Redesigning a nanobody against a bacterial cytotoxin

The target is a bacterial cytotoxin, or possibly one domain of it: MEFIFTDRFKKSYKKLSKDEQKALHKKLSLMSRNTHHPSLRTKKVQGTNDIFECSVSMSIRMTWKYDRESIVLRVVGKHDEVLKNP

The starting nanobody, numbered sequentially along its chain: QVQLAETGGGLVQPGGARTLSCAASESFAILETRGWYRQAPGKPRELVAEIRISGSTNYGDSLKGRFTISRDNAANTVNLQMNNLAPEDTALYYCNARLRTSRGREEYWGQGTQVTVSS

The predicted pose of the binder on its target:
């Protein structure tokens, strides 16, 4: 599957620490092969029809939606901040 | 706007080795599809190697086994290790980055670094 990088995702990525960016890169690599890889802990965001979340690290989450064969990356950041506006 | 800068070119003897490096101006560029292309005088630009976010690689038809692309996230670089160089490898080598955004596909090129294999 191919990623689509939104401006919101790029802006939120820049706010991450280097260690968090490194963790994100590993998770994106796994996600490109299998969005349901066990280490991602993928689940649908409650209250939405089409937004998914996964774990990047203990405190960091990211969200996406599918657009046909593509993964549209929406945001990455701290758990509570991400889930307020997934 | 992502800016790409190649380093590591120069003169090398046949059979020699060289590592090219491509630095990106934005840390986000690590997440993009990155590649190396080359253009010899009088020939079209051709793919040398590319590496995707998954870590999967793709090489030009005759280059597999001699050239290796890798990503160094700490340095925000993509590197090309070239071994057993021959005069036919003489070319201007360009770094490339591609990404897909909500607005469409975007592509960025470096200015190129010359590799010359003496005959």
């Amino acid at each position: 599957m191919e990623f689509i990088f939104t401006d919101r995702f790029k802006k939120s990525y820049k706010k991450l620490s280097k260690d968090e960016q490194k963790a994100l890169h590993k998770k994106l690599s796994l996600m490109s092969r299998n969005t349901h890889h066990p280490s991602l802990r993928t689940k649908k965001v409650q209250g939405t029809n089409d937004i998914f979340e996964c774990s990047v690290s203990m405190s960091i989450r990211m969200t996406w939606k599918y657009d046909r064969e593509s993964i549209v990356l929406r945001v990455v950041g701290k758990h509570d901040e991400v889930l307020k506006n997934p | 706007q992502v800016q790409l800068a190649e380093t590591g070119g120069g003169l090398v003897q046949p059979g020699g080795a060289r590592t090219l490096s491509c630095a990106a101006s934005e840390s986000f560029a690590i997440l993009e599809t990155r590649g190396w292309y080359r253009q010899a005088p009088g020939k079209p630009r051709e793919l040398v190697a590319e590496i995707r976010i998954s870590g999967s690689t793709n090489y030009g038809d005759s280059l597999k086994g001699r050239f290796t692309i890798s990503r160094d996230n700490a340095a925000n670089t993509v590197n090309l290790q070239m071994n057993n160089l021959a005069p036919e490898d003489t070319a201007l080598y360009y770094c490339n980055a591609r990404l897909r955004t909500s607005r469409g596909r975007e592509e960025y090129w470096g200015q190129g670094t010359q590799v010359t294999v003496s005959s």

Every structure and outcome here comes from computation, not from measurement.

The variant combining S27N, I53Q and R100F has far lower predicted affinity than the starting design. Originally, Ser27 in CDR1 makes a backbone hydrogen bond to target Tyr13, and Ile53 in CDR2 rests against target Phe3 and Leu28. Arg100 in CDR3 grips a target strand through a salt bridge to Glu2, packing on Ile4 and a backbone bond to Phe5. The variant finds no reliable binding position, and no single replacement can be blamed.

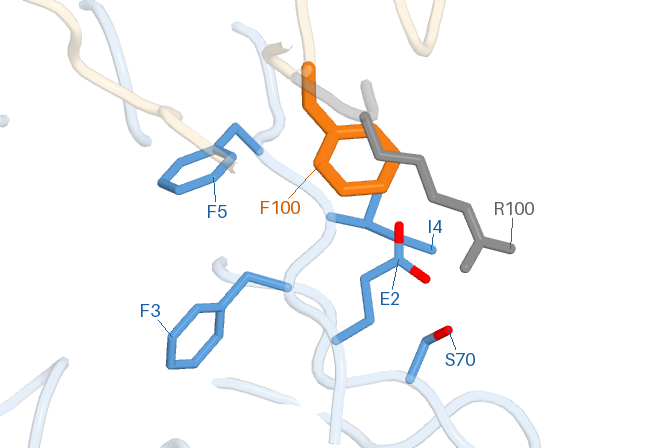
R100F, overlaid on the earlier design's pose near target Glu2, Ile4 and Phe5, with the old side chain gray, the new one orange and target residues blue. These views use one predicted model apiece and draw its polar contacts as dashes; the discussion ignores those that don't recur across predictions.

For G55D, the predicted outcome is about the same affinity. Gly55 in CDR2 has no lasting contact, and aspartate only grazes target Ser29 and Arg33, apparently too loosely for the opposite charges to help. The starting design remains the current lead.

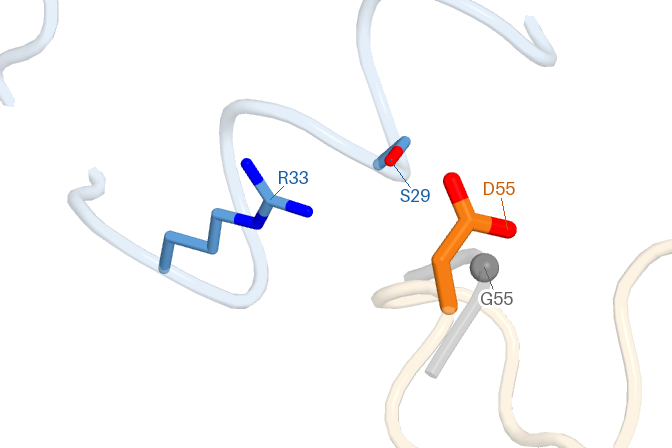
G55D beside target Ser29 and Arg33.

Were the binder to take on S27A, L31E and R100I, the predicted result would be weaker binding. Leu31 in CDR1 lies against target Phe5, Tyr13, His25 and Leu28, a largely hydrophobic patch that suits a charge poorly, and glutamate loses those contacts. Ala27 drops the bond to Tyr13, while Ile100 keeps the backbone bond to Phe5 but not the salt bridge. Any of these losses could contribute.

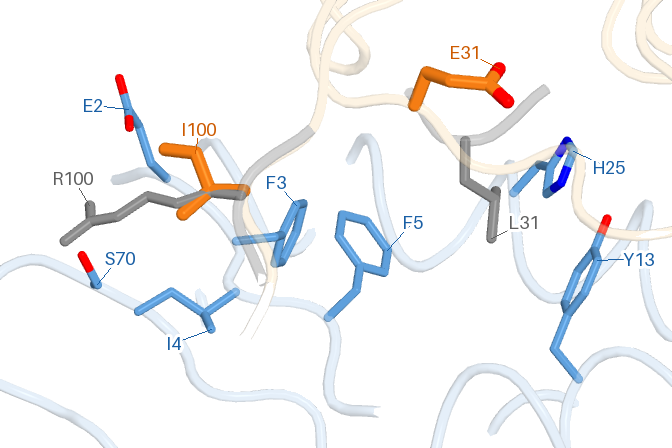
R100I and L31E with target Glu2, Phe5, Tyr13 and His25.

The R105I variant is predicted to bind about as well as the current lead and is not kept. Arg105 in CDR3 forms a salt bridge with target Glu2, whereas isoleucine makes no stable contact. The bridge seems dispensable, perhaps because the binder's Arg100 also pairs with Glu2.

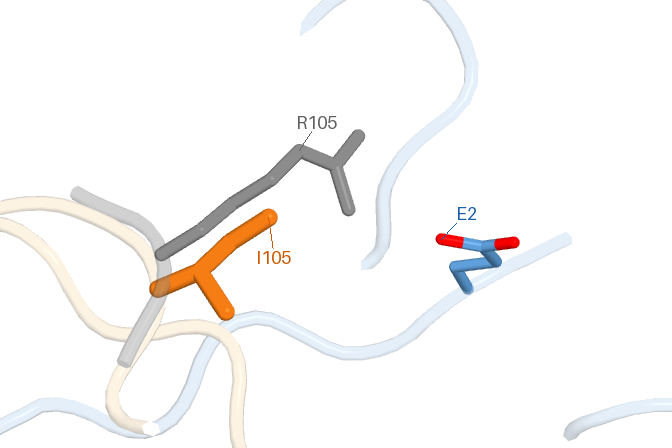
R105I near target Glu2.

With F28W, L99W and R105K together, the computed outcome is little change in affinity. In CDR1, Trp28 keeps phenylalanine's packing on target Lys10 and Tyr13 and adds Lys14. In CDR3, Trp99 keeps leucine's contact with target Phe5 and adds Lys10, while Lys105 loses the Glu2 bridge. The larger rings appear to fit, but the set brings no net gain and is left behind.

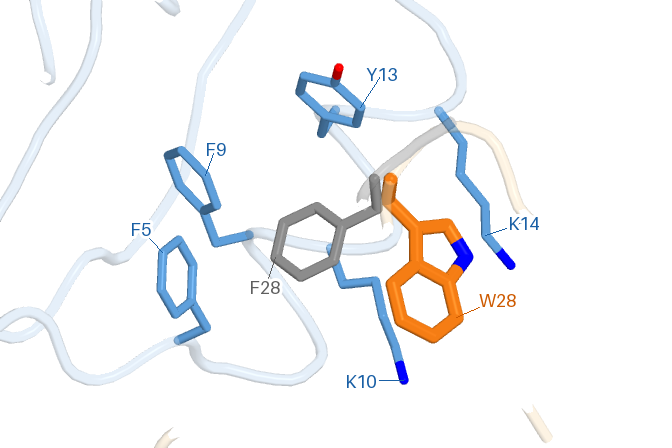
F28W with target Lys10, Tyr13 and Lys14.

If the binder took on T101Q, modelled binding would weaken. Thr101 in CDR3 only brushes target Ile4, Phe5 and Lys10, and the longer glutamine hydrogen bonds to Lys10. That added bond does not explain the decline; possibly a compact side chain suits the loop better.

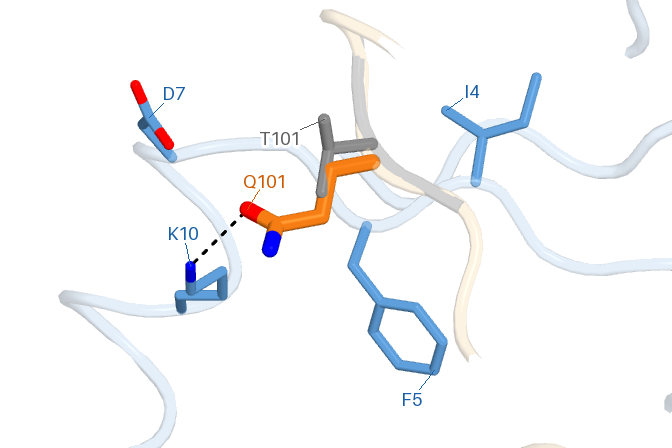
T101Q among target Ile4, Phe5 and Lys10.

The E32F variant has higher predicted affinity and becomes the current lead. Neither glutamate nor phenylalanine at this CDR1 position touches the target consistently. Elsewhere, the binder's Ser102 gains packing on target Thr6, while Glu26 loses its salt bridge to target Lys14 and Leu31 its contact with target His25. The contacts offer no clear explanation, so the effect may be indirect.

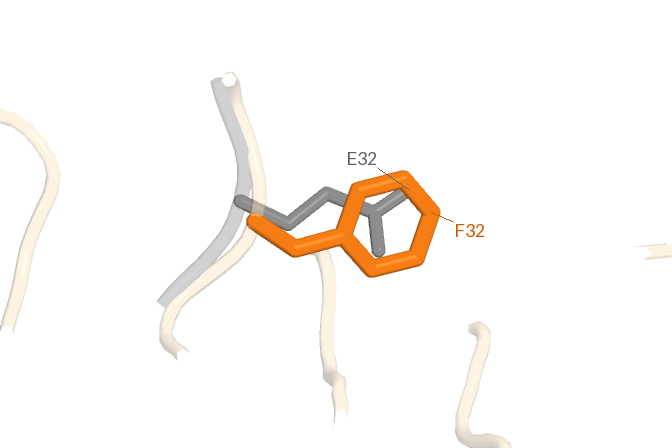
E32F, with no target residue close enough to draw.

For S56R, R100S and S102T together, the prediction is a gain of affinity, and all three carry forward. Position 56 in CDR2 stays clear of the target. Ser100 gives up arginine's side-chain contacts but keeps the backbone bond to target Phe5, and the binder's Arg52 now pairs with target Glu2. Thr102, like the serine before it, bonds to the Phe5 backbone and packs on target Thr6. The credit cannot be divided, but arginine at 100 is evidently not essential.

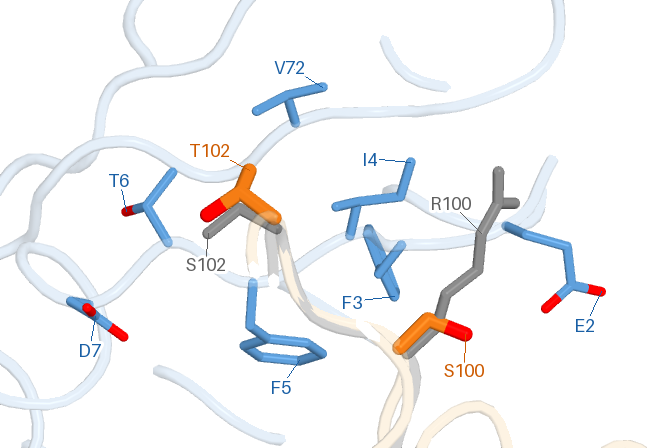
R100S and S102T along target Glu2, Ile4, Phe5 and Thr6.

Were T101Y introduced, the expected result would be a large loss of binding. Where threonine sits lightly, tyrosine packs on target Phe5, Thr6 and Lys10 and hydrogen bonds to Lys10. Meanwhile, the binder's Thr102 shifts from target Thr6 to Ile4, and Arg103 loses its salt bridge to target Asp7. As with glutamine, a larger side chain fares worse, perhaps by nudging CDR3 out of place.

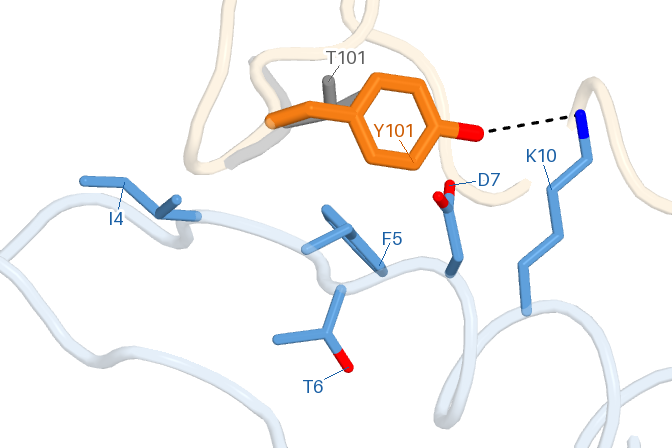
T101Y with target Phe5, Thr6, Asp7 and Lys10.

The L31K variant has much lower predicted affinity than the current lead. Leucine packs on target Phe5 and Tyr13, but lysine reaches only His25, and the binder's Phe28, Ile53 and Ser54 each lose a contact. This replacement stands alone and echoes the glutamate variant, suggesting that the aromatic patch disfavors either charge.

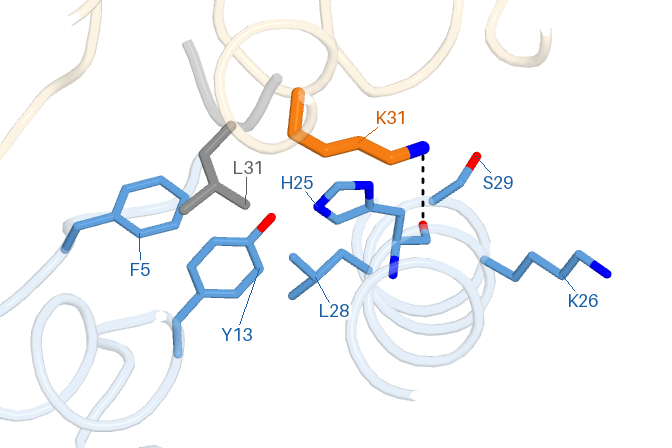
L31K with target Phe5, Tyr13 and His25.

For F28L, the computed outcome is a gain of affinity, making this the current lead. Phenylalanine here lies against target Tyr13 and Lys14. Leucine keeps both and adds Lys10, and the binder's Ser27 regains its backbone bond to Tyr13. The smaller side chain may settle more easily between the tyrosine ring and the lysines' hydrocarbon stems.

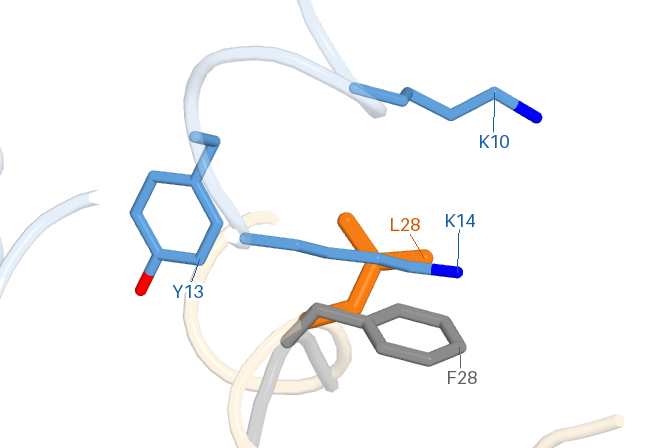
F28L against target Lys10, Tyr13 and Lys14.

Were the binder to adopt I53P, predicted binding would fall sharply. Ile53 now packs on His25 and Leu28 of a target helix, while proline scarcely reaches His25. Lost hydrophobic contact is a likely cause, and proline's rigid backbone may also distort CDR2.

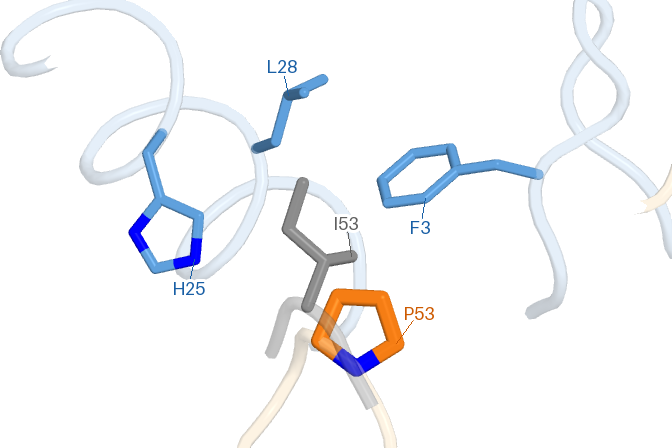
I53P with target Phe3, His25 and Leu28.

The variant with I53Q, S54H and T102V has lower modelled affinity. Polar Gln53 trades isoleucine's packing for glancing contacts, and His54 loses serine's backbone bond to target Ser29, only skimming Ser32. Val102 preserves threonine's contacts with target Phe5 and Thr6. That points toward the CDR2 replacements, though neither is tested alone.

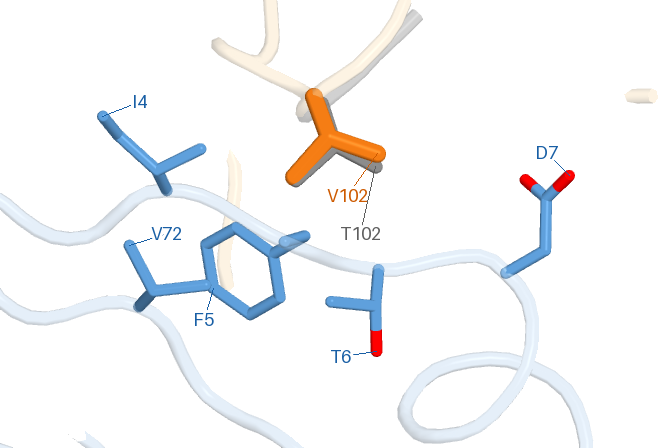
T102V beside target Phe5 and Thr6.

For L31M, S54N and S100F together, the prediction is a large loss of affinity. Met31 keeps target Phe5 and Tyr13 and adds Leu24, His25 and Leu28. Asn54 trades the bond to target Ser29 for packing there and bonds to Ser32 and Arg33. Phe100 keeps its backbone bond and adds packing on target Glu2. These richer contacts do not account for the result, a reminder that touching more need not mean fitting better.

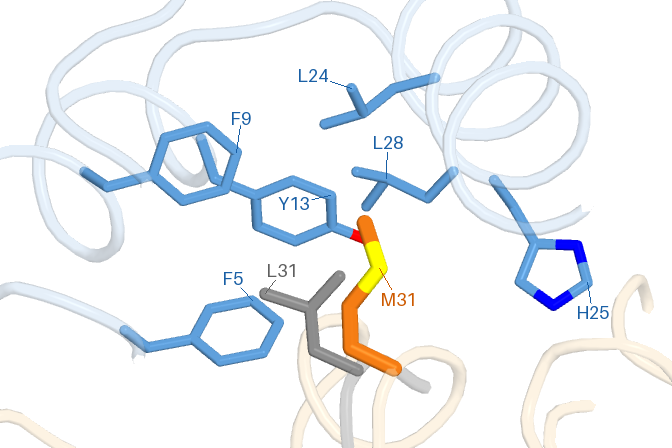
L31M among target Phe5, Tyr13, Leu24, His25 and Leu28.

If the binder took on R103H, expected binding would hardly change, so arginine stays. Arg103 in CDR3 packs on target Asp7 and forms a salt bridge with it, while histidine offers a hydrogen bond. A polar partner may be enough here.

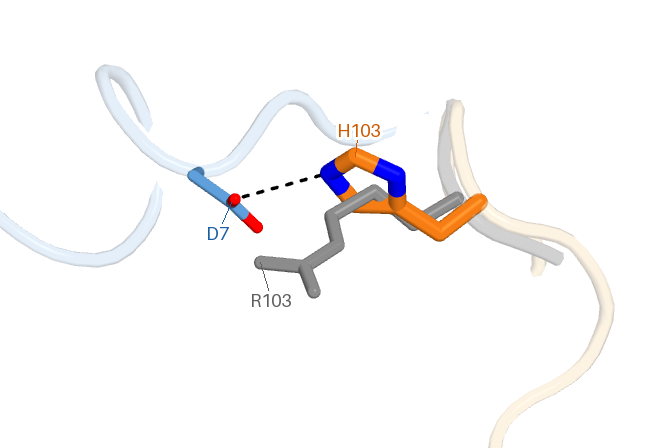
R103H beside target Asp7.

The L99G variant has far lower predicted affinity than the current lead. Leu99 covers target Phe5, and glycine has no side chain to do so. The binder's Phe32 picks up contact with Phe5 but apparently cannot compensate. Since tryptophan was tolerated in an earlier combination, this position probably needs hydrophobic bulk, and glycine may also loosen CDR3.

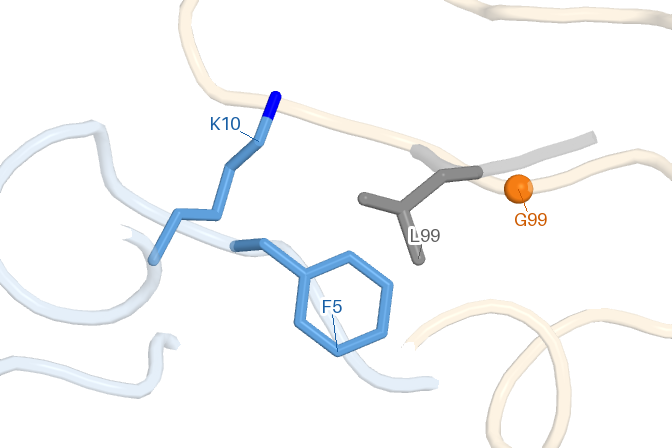
L99G near target Phe5 and Lys10.

The best design overall carries F28L, E32F, S56R, R100S and S102T. It is predicted to bind far better than the starting design, with a confidently modelled interface.

Its sequence is: QVQLAETGGGLVQPGGARTLSCAASESLAILFTRGWYRQAPGKPRELVAEIRISGRTNYGDSLKGRFTISRDNAANTVNLQMNNLAPEDTALYYCNARLSTTRGREEYWGQGTQVTVSS

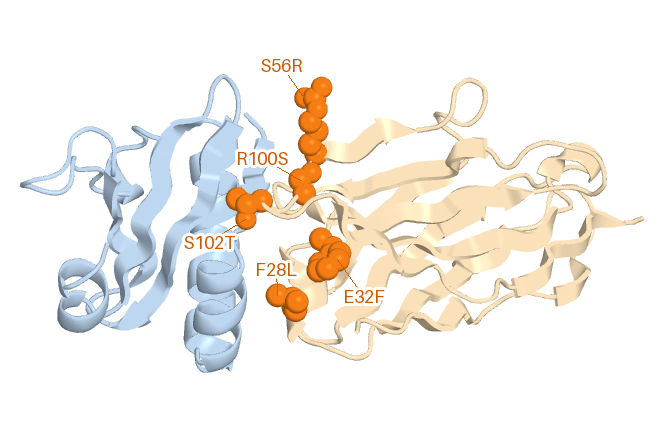
The final complex, with the target pale blue, the binder pale orange and side chains that differ from the start as orange spheres.

For this target, the predictions favor hydrophobic side chains on its nonpolar surface: binder Leu31 and Leu99 on target Phe5, binder Leu28 and Leu31 on target Tyr13, and binder Ile53 on target His25 and Leu28. Binder positions 100 and 102 hold the Phe5 backbone, for which serine and threonine suffice, and Ser27 and Ser54 add backbone bonds to target Tyr13 and Ser29. Phenylalanine is favored over glutamate at 32, despite making no direct contact.

Salt bridges join binder Arg52, Arg103 and Glu106 to target Glu2, Asp7 and Lys10, respectively, although the one at 103 appears replaceable by a hydrogen bond. The predictions discourage charge at 31, proline at 53, glycine at 99 and larger side chains at 101. Glutamine at 53 and bulky hydrophobic residues at 100 are also suspect, though they were tried only alongside other replacements.